# Fitting a minibinder to an SRPBCC family protein

A tryptophan lies in one strand of this SRPBCC family protein, between a phenylalanine and an aspartate, at a site rich in arginines. The starting design is a 66-residue minibinder.

Target: MLRGGLPRYDYDELVTFLGRRPNVLAWAHGAEAVRGQSGDPVLAVGGKGAMWLKRGGEWSELPWSEIERGFWDAERSRLRWELPSGEKDRIVLTEPGRMPVHFRERVQSSVRVRRELDLPTGEKILITARQDLRPGGTVVWRRKMTRGPGWTEKALALVDDEIARLKIEHDIS

Starting binder: MTEEELLKAAIFAFLAELARQYFFEADDDFIMGQLRRQFPDIDKEFLYEVDDDYWDNDDNFIIVEV

A model of the two together, with the target as the first chain:
Amino acid sequence: MLRGGLPRYDYDELVTFLGRRPNVLAWAHGAEAVRGQSGDPVLAVGGKGAMWLKRGGEWSELPWSEIERGFWDAERSRLRWELPSGEKDRIVLTEPGRMPVHFRERVQSSVRVRRELDLPTGEKILITARQDLRPGGTVVWRRKMTRGPGWTEKALALVDDEIARLKIEHDIS
Amino acid sequence: MTEEELLKAAIFAFLAELARQYFFEADDDFIMGQLRRQFPDIDKEFLYEVDDDYWDNDDNFIIVEV
């Protein structure tokens, strides 16, 4: 069933937002993560290609491939994530259900290539290729680097060469 | 600087060291385990709060689309 047990009213709103009928694979009620008080209600919905959040009466779409890293803290019932921009976000899930497992599995499934390298000077880099899991989605290559003086033009050129090699090795453009 | 502020700074420094050593490999359970081992006498709720503050202000990495 496409609705996945999500209440009909919420599903119909999500359909209006997306302009299509998504297959809901997980969902959970939650709240904004606020110290010392109950936060405003949040609804988190997981599909194949994206997570959808209803906050303050407004829906948003977050493709799994745009989650640089995510964490589930069972003790605090808290989901948190970082975007490639460095922007960070979090919510509490009051009845988590399958949502934490679904979140982790989907973010992991979006990673097609992962290559870690070290510079001789101690700086580190992670090269990733993330598959947008929505229909017609493309692959985005990113590099995540520690700060440091070792990121010379020569070092960056070697990283670019490694990315080119990985694209050939994994048959990705 | 208060004793609490000094403790927070020490925890931040330790977390920055972990981030450099364990690059992407660490999850929340691992980080908390390391914190509790390094600061065994510190209340875990305080450690949680400091970890949250660190995470919110973490800019140890640069991410670039290629």

Structures and outcomes here are all computed, with each mutation assessed on a model of the complex and nothing measured. Each variant is made from, and compared with, the best design so far, called the template. Below, residues numbered up to 66 are the binder's, and all higher numbers are the target's.

## The central loop and first strand

Problem. What does F23Y/E49V/D51N do to the starting design?

Solution. It comes out behind in the prediction. Loop residue Phe23 lies against Lys124, Ile125, Leu126 and Thr146, whereas tyrosine keeps only Lys124. In the third helix, Asn51 gives up aspartate's salt bridge to Arg80, and position 49 stays peripheral. Either loss could be responsible.

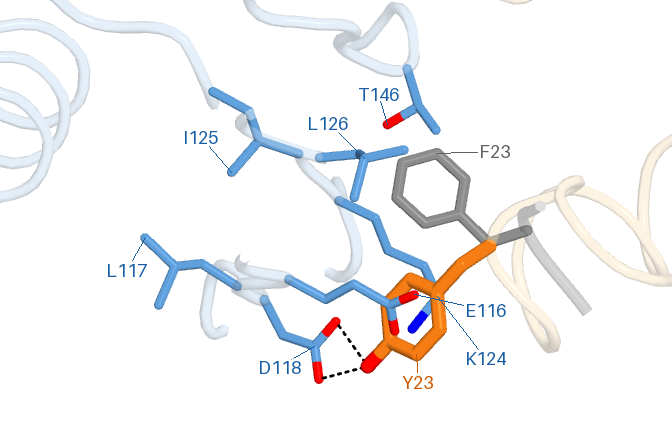
F23Y near target Lys124, Ile125, Leu126 and Thr146, with the old side chain gray, the new one orange and target residues blue. Only one of the repeated predictions is pictured each time, with dashes for its possible hydrogen bonds; the text goes by what most predictions agree on, which may be fewer bonds.

Problem. How does E25F/D51Y/N60D fare?

Solution. The modelled interface improves, and this becomes the template. In the first strand, Phe25 trades glutamate's salt bridge with Arg114 for packing against Gly70, Phe71, Trp72, Phe103 and Arg104, while its neighbours gain backbone hydrogen bonds to Gly70. Tyr51 hydrogen-bonds to Arg80, and position 60 stays marginal. Placing a ring among aromatic residues plausibly helps, although no mutation is tested alone.

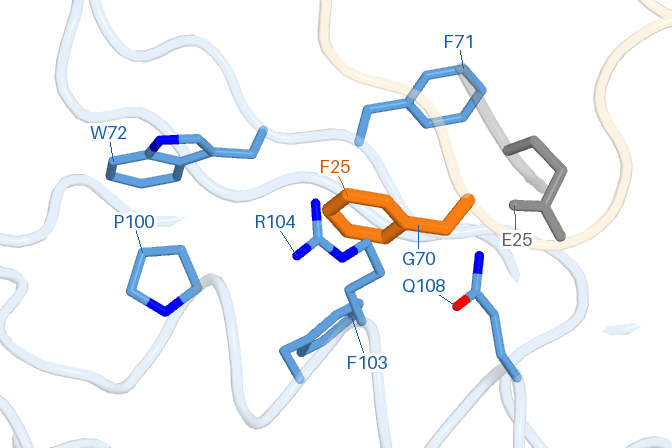
E25F with target Phe71, Trp72, Phe103 and Arg104, the old binder laid onto the new pose.

Problem. What follows from A26L/D27S/F61V?

Solution. The variant falls far behind in the prediction. Leu26 keeps alanine's backbone bonds to Gly70 and Trp72, and position 27 still only grazes Trp72. In the second strand, Val61 reaches Lys144 but loses phenylalanine's contact with Thr146, and Tyr51 loses its hydrogen bond. These modest changes do not fully explain the drop.

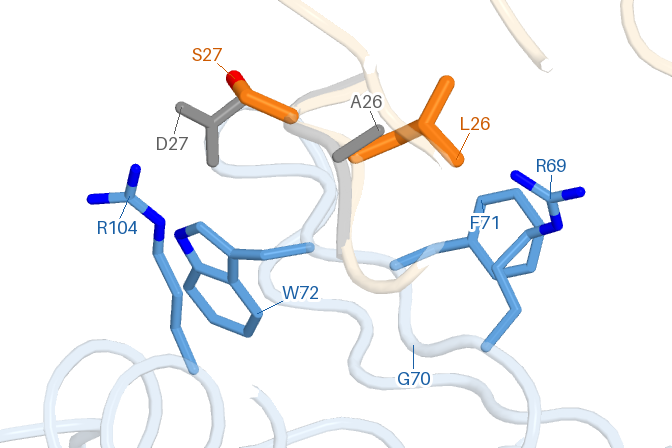
A26L and D27S beside target Gly70, Phe71 and Trp72.

## The helices and second strand

Problem. How does E17Q/Y51L/I62L compare with the template?

Solution. It is predicted to destabilize the complex. Leu51 has no lasting contact where tyrosine engages Arg80. Leu62 keeps the backbone bond to Met145 but loses isoleucine's packing on Arg147. Position 17, in the first helix, stays off the target, so the other mutations are likelier causes.

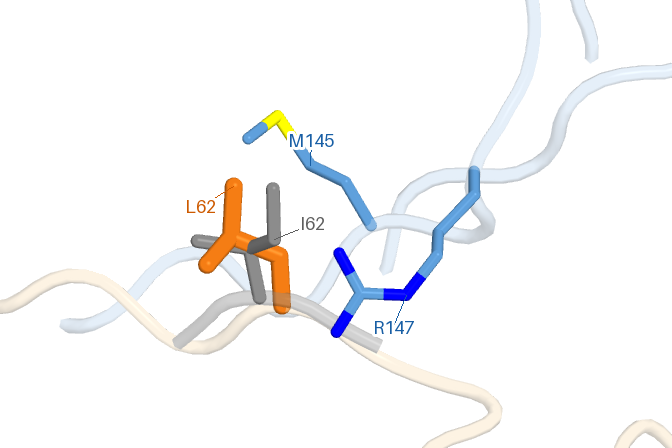
I62L beside target Met145 and Arg147.

Problem. What is the effect of E17T/V64M/V66L?

Solution. The modelled interface deteriorates sharply. Yet Met64 keeps its backbone bond to Arg143 and adds packing there and on Met145, while terminal Leu66 retains valine's partners, including Trp141 and Ile163. Thr17 stays clear. Apart from Arg20 leaving Lys124, the contacts offer no explanation.

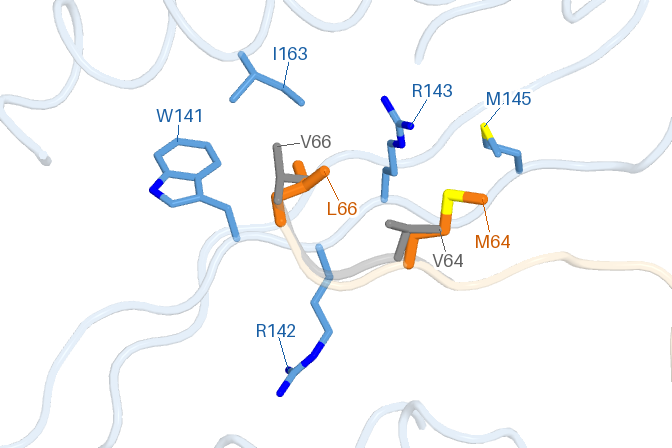
V64M and V66L along target Trp141, Arg143, Met145 and Ile163.

Problem. Where does A26G/D28T/Y51F land?

Solution. It lands behind in the prediction. Gly26 loses the backbone bonds to Gly70 and Trp72, perhaps because glycine is too flexible to hold the strand. In the second helix, Thr28 loses aspartate's backbone bond to Trp72 and salt bridge to Arg80. Phe51, lacking a hydroxyl, moves from Arg80 to Phe71.

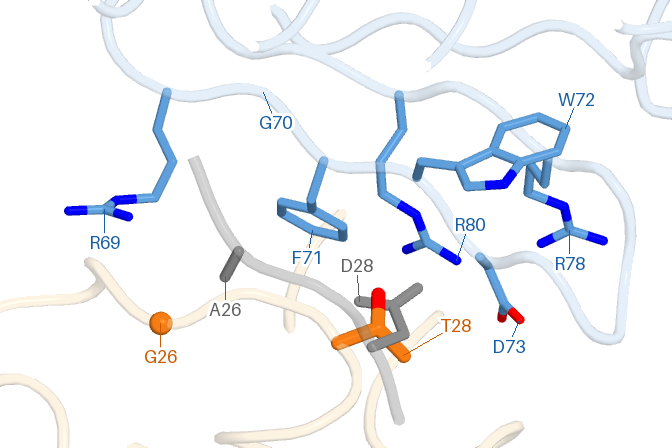
A26G and D28T near target Gly70, Trp72, Asp73 and Arg80.

## Both binder strands

Problem. What happens with F25L/A26K/E65M?

Solution. It comes out far behind in the prediction, with no reliable placement on the target. The template has Phe25 among aromatic residues, Ala26 against Phe71 and Glu65 against Val140. Leucine may fill the ring's space poorly, but no new contacts can be read.

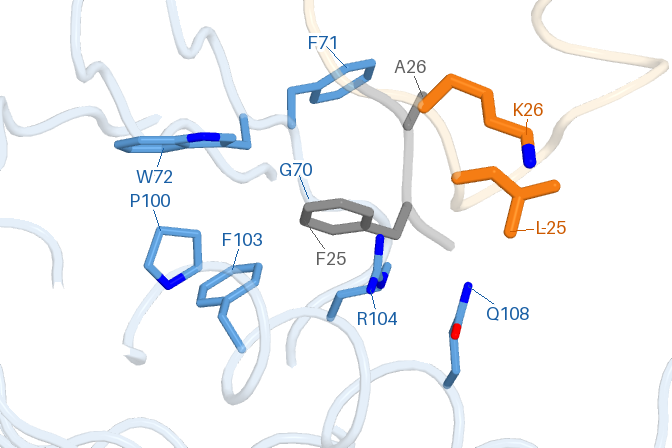
F25L and A26K near target Phe71, Trp72 and Phe103, the variant laid onto the earlier design's pose.

Problem. How does F25W/I62M/E65W fare?

Solution. It is predicted to destabilize the complex severely, and its pose is too uncertain to interpret. Trp25 may be too bulky for the space by Trp72 and Phe103, although replacing Ile62 beside Arg147 or Glu65 beside Val140 could also matter.

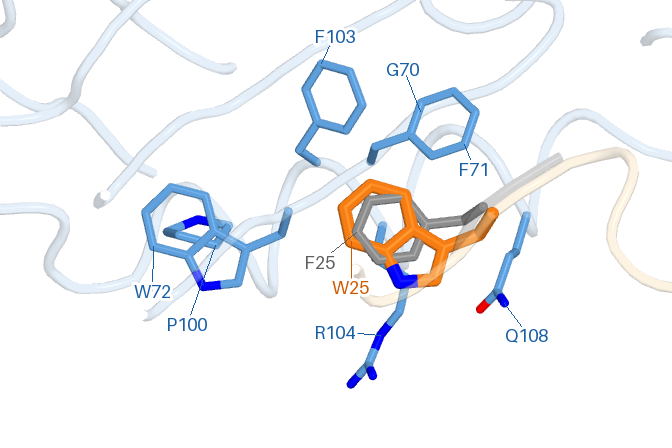
F25W with target Phe71, Trp72, Phe103 and Arg104.

Problem. What does F23N/Y51R/I63V do?

Solution. The modelled interface deteriorates. Asn23 keeps Leu126 but loses phenylalanine's contacts with Arg114 and Glu116. Arg51 exchanges tyrosine's hydrogen bond for a salt bridge with Asp73, but sits near Arg76, Arg78 and Arg80, which probably repel it. Val63 retains isoleucine's partners.

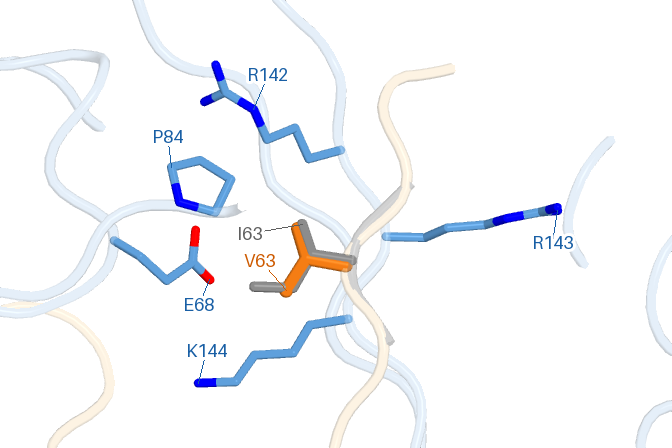
I63V among target Glu68, Pro84, Arg142 and Lys144.

## The central loop and neighbouring helices

Problem. What is the result of F23P/W55F/V64E?

Solution. It comes out far ahead in the prediction and becomes the template. Pro23 still touches Arg114 and Leu126 and may stiffen the loop. In the third helix, Phe55 keeps tryptophan's packing on Phe71, Arg80, Trp81, Lys88 and Arg90, adding Glu82 and a backbone hydrogen bond to Lys88. Glu64 adds a salt bridge to its backbone bond with Arg143. Asp52 pairs with Arg80 as Tyr51's hydrogen bond disappears. The mutations share the credit.

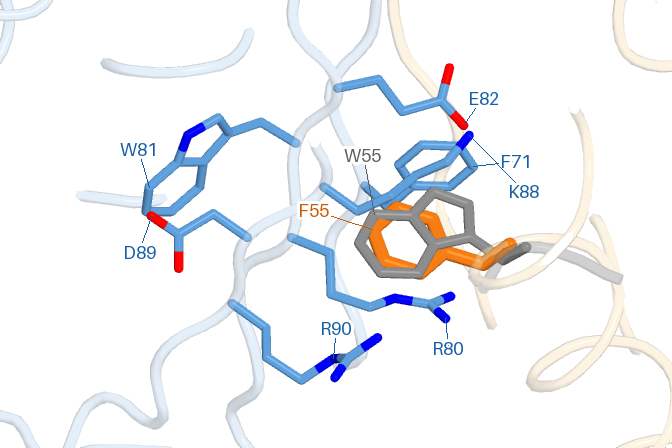
W55F among target Phe71, Arg80, Trp81, Glu82, Lys88 and Arg90.

Problem. How does L18K/D28S/E45D compare?

Solution. The modelled interface deteriorates badly. Ser28 keeps the backbone bond to Trp72 but loses packing there and the Arg80 salt bridge. As with threonine, losing the charge may outweigh any relief from repulsion by Asp73. Helix positions 18 and 45 lose faint contacts with Arg69 and Arg76, respectively.

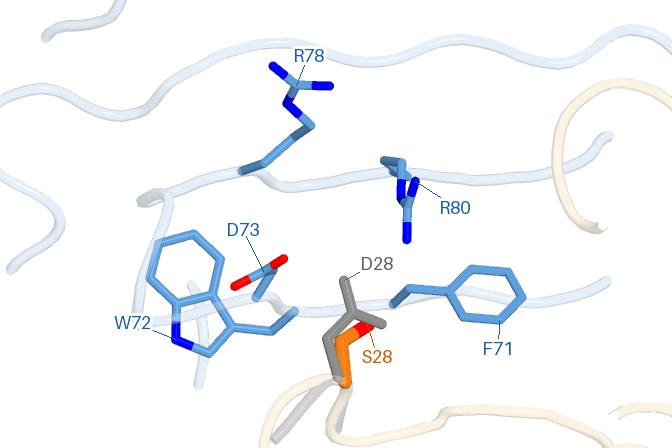
D28S beside target Trp72, Asp73 and Arg80.

Problem. What comes of Y22N/F24I/D58S?

Solution. The prediction is about level, so the template stays. These loop positions keep their backbone hydrogen bonds to Arg69, Gly70 and Lys88, respectively, which may explain the tolerance. Ile24 retains Val111 while trading Arg114 and Thr128 for Val107 and Gln108. Ser58 removes a negative charge near Glu82.

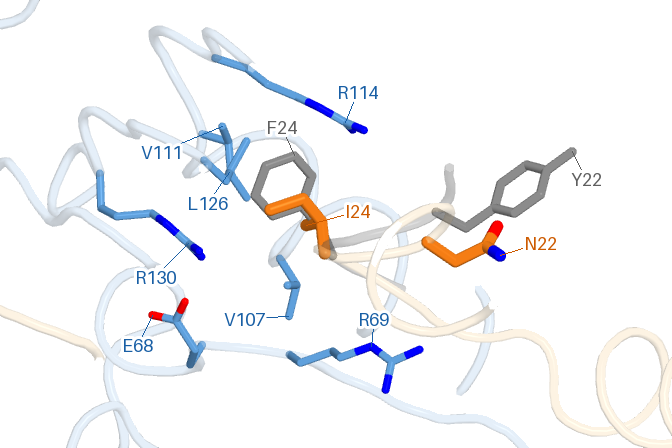
Y22N and F24I near target Arg69, Val107, Val111 and Arg114.

Problem. What does F24E/F25D/F55W do?

Solution. It is predicted to destabilize the complex greatly. Glu24 loses the Gly70 backbone bond and only brushes the target, while Asp25 leaves the aromatic cluster for Arg69. Charges probably suit these nonpolar contacts poorly. Trp55 also gives up Glu82 and the hydrogen bond to Lys88.

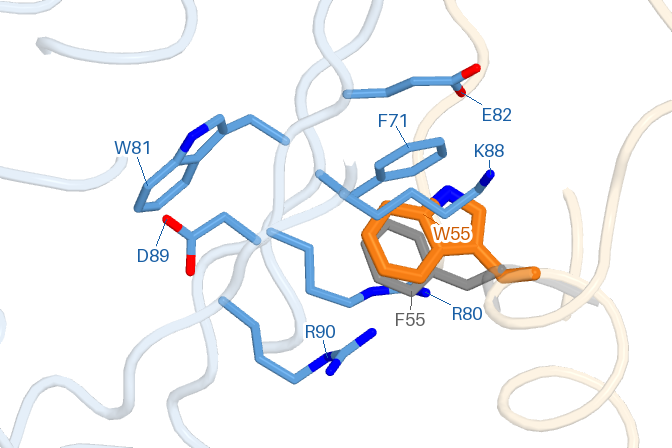
F55W among target Phe71, Arg80, Glu82 and Lys88.

## The strands and their flanks

Problem. How does F24L/F25L/I63N fare?

Solution. It trails far behind in the prediction. Leu24 loses its Gly70 bond, and Leu25 exchanges the aromatic cluster for a backbone bond to Arg69, suggesting that hydrophobicity alone is not enough. Asn63 hydrogen-bonds to Glu68 but loses packing on Arg142.

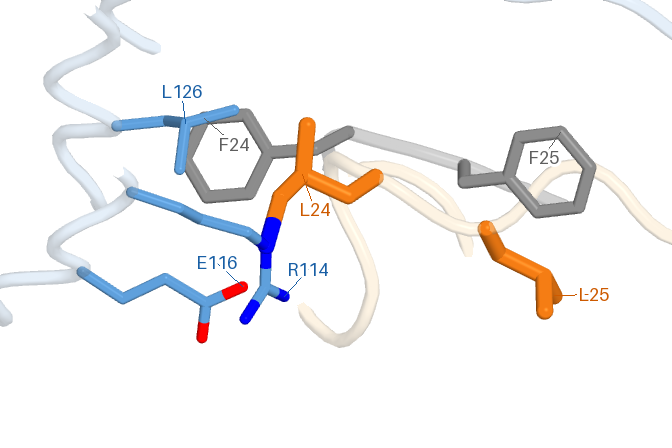
F24L and F25L with target Arg114, Glu116 and Leu126, the old binder laid onto the new pose.

Problem. What is the effect of Y48R/F61L/E64L?

Solution. The modelled interface deteriorates. In the third helix, Arg48 replaces tyrosine's hydrogen bonds to Arg76 and Arg78 with salt bridges to Asp73 and Glu75, but brings positive charge beside Arg76. Leu61 keeps phenylalanine's partners. Leu64 packs against Arg143 and Trp151, which may not repay its lost salt bridge.

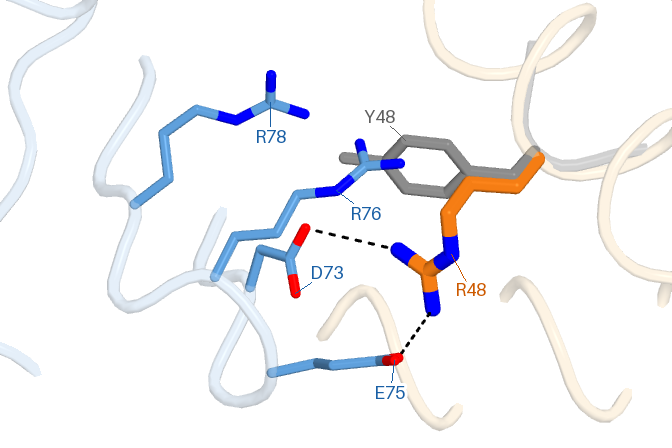
Y48R among target Asp73, Glu75, Arg76 and Arg78.

Problem. Where does E45W/I62E/E64Y land?

Solution. It comes out behind in the prediction. Glu62 gains a salt bridge with Arg147, while Tyr64 gives up the one with Arg143 and rests on Met145. Position 45 still only skims Arg76. The charge pairs may not be interchangeable.

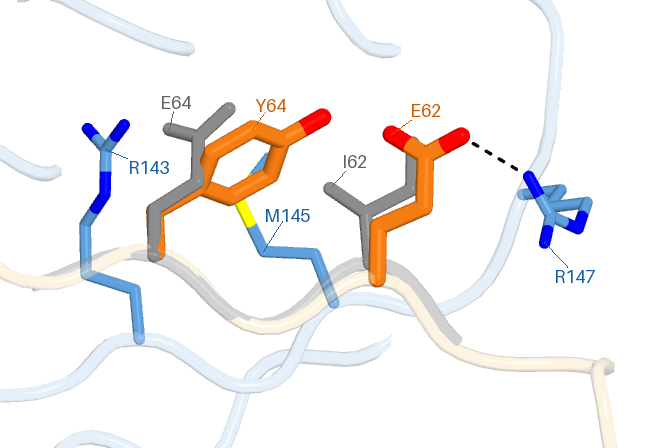
I62E and E64Y along target Arg143, Met145 and Arg147.

Problem. What follows from A19N/F25Y/I63V?

Solution. The modelled interface deteriorates steeply. Tyr25 holds none of phenylalanine's contacts, perhaps because the aromatic cluster cannot accommodate a hydroxyl. In the first helix, Asn19 loses a faint contact with Arg69, and Val63 slips off Glu68.

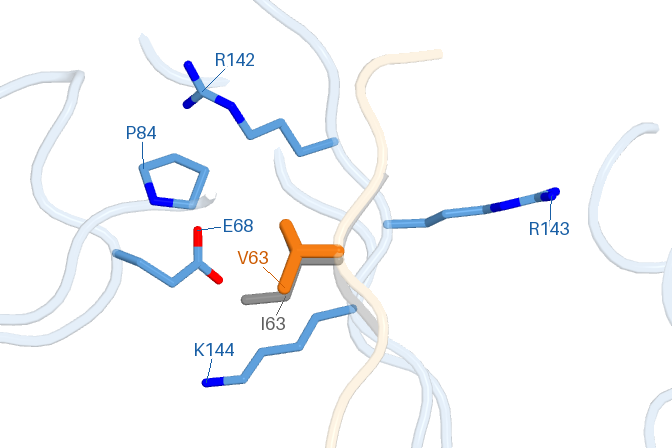
I63V near target Glu68, Pro84, Arg142 and Lys144.

## What the target wants

The best design carries F23P/E25F/D51Y/W55F/N60D/V64E and comes out far ahead of the start in the prediction, with a confidently modelled interface.

Final binder: MTEEELLKAAIFAFLAELARQYPFFADDDFIMGQLRRQFPDIDKEFLYEVYDDYFDNDDDFIIEEV

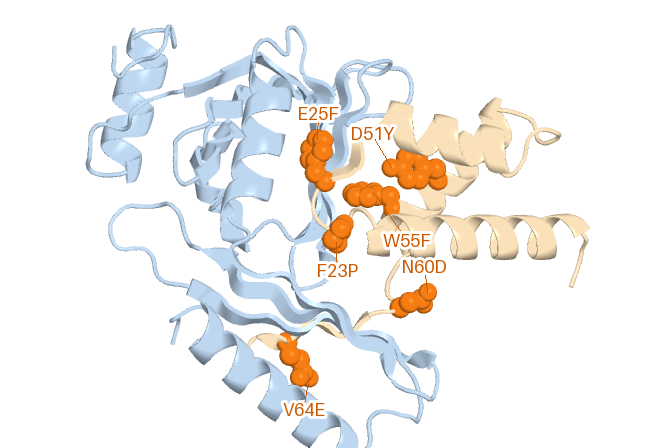
The final complex, with the target pale blue, the binder pale orange and side chains that differ from the start as orange spheres.

The predictions favor a binder that pairs its backbone with the target in two places: positions 24, 26 and 28 along Gly70 and Trp72, and positions 60, 62, 64 and 66 from Arg147 to Trp141. They favor phenylalanine at 25 against Phe71, Trp72 and Phe103, and at 55 between Arg80 and Lys88. Proline suits 23, alanine 26, and phenylalanine or isoleucine 24, while Phe61, Ile62, Ile63 and Val66 supply packing along the far end of the chain.

Around the arginines, the models favor acids at 28, 52, 56 and 64 and tyrosines at 48 and 51. They argue against positive charge at 48 or 51, removing the acid at 28 or 64, glycine at 26, and replacing Phe25 with leucine, tryptophan, tyrosine or aspartate. Because mutations always come in groups, each preference remains an inference.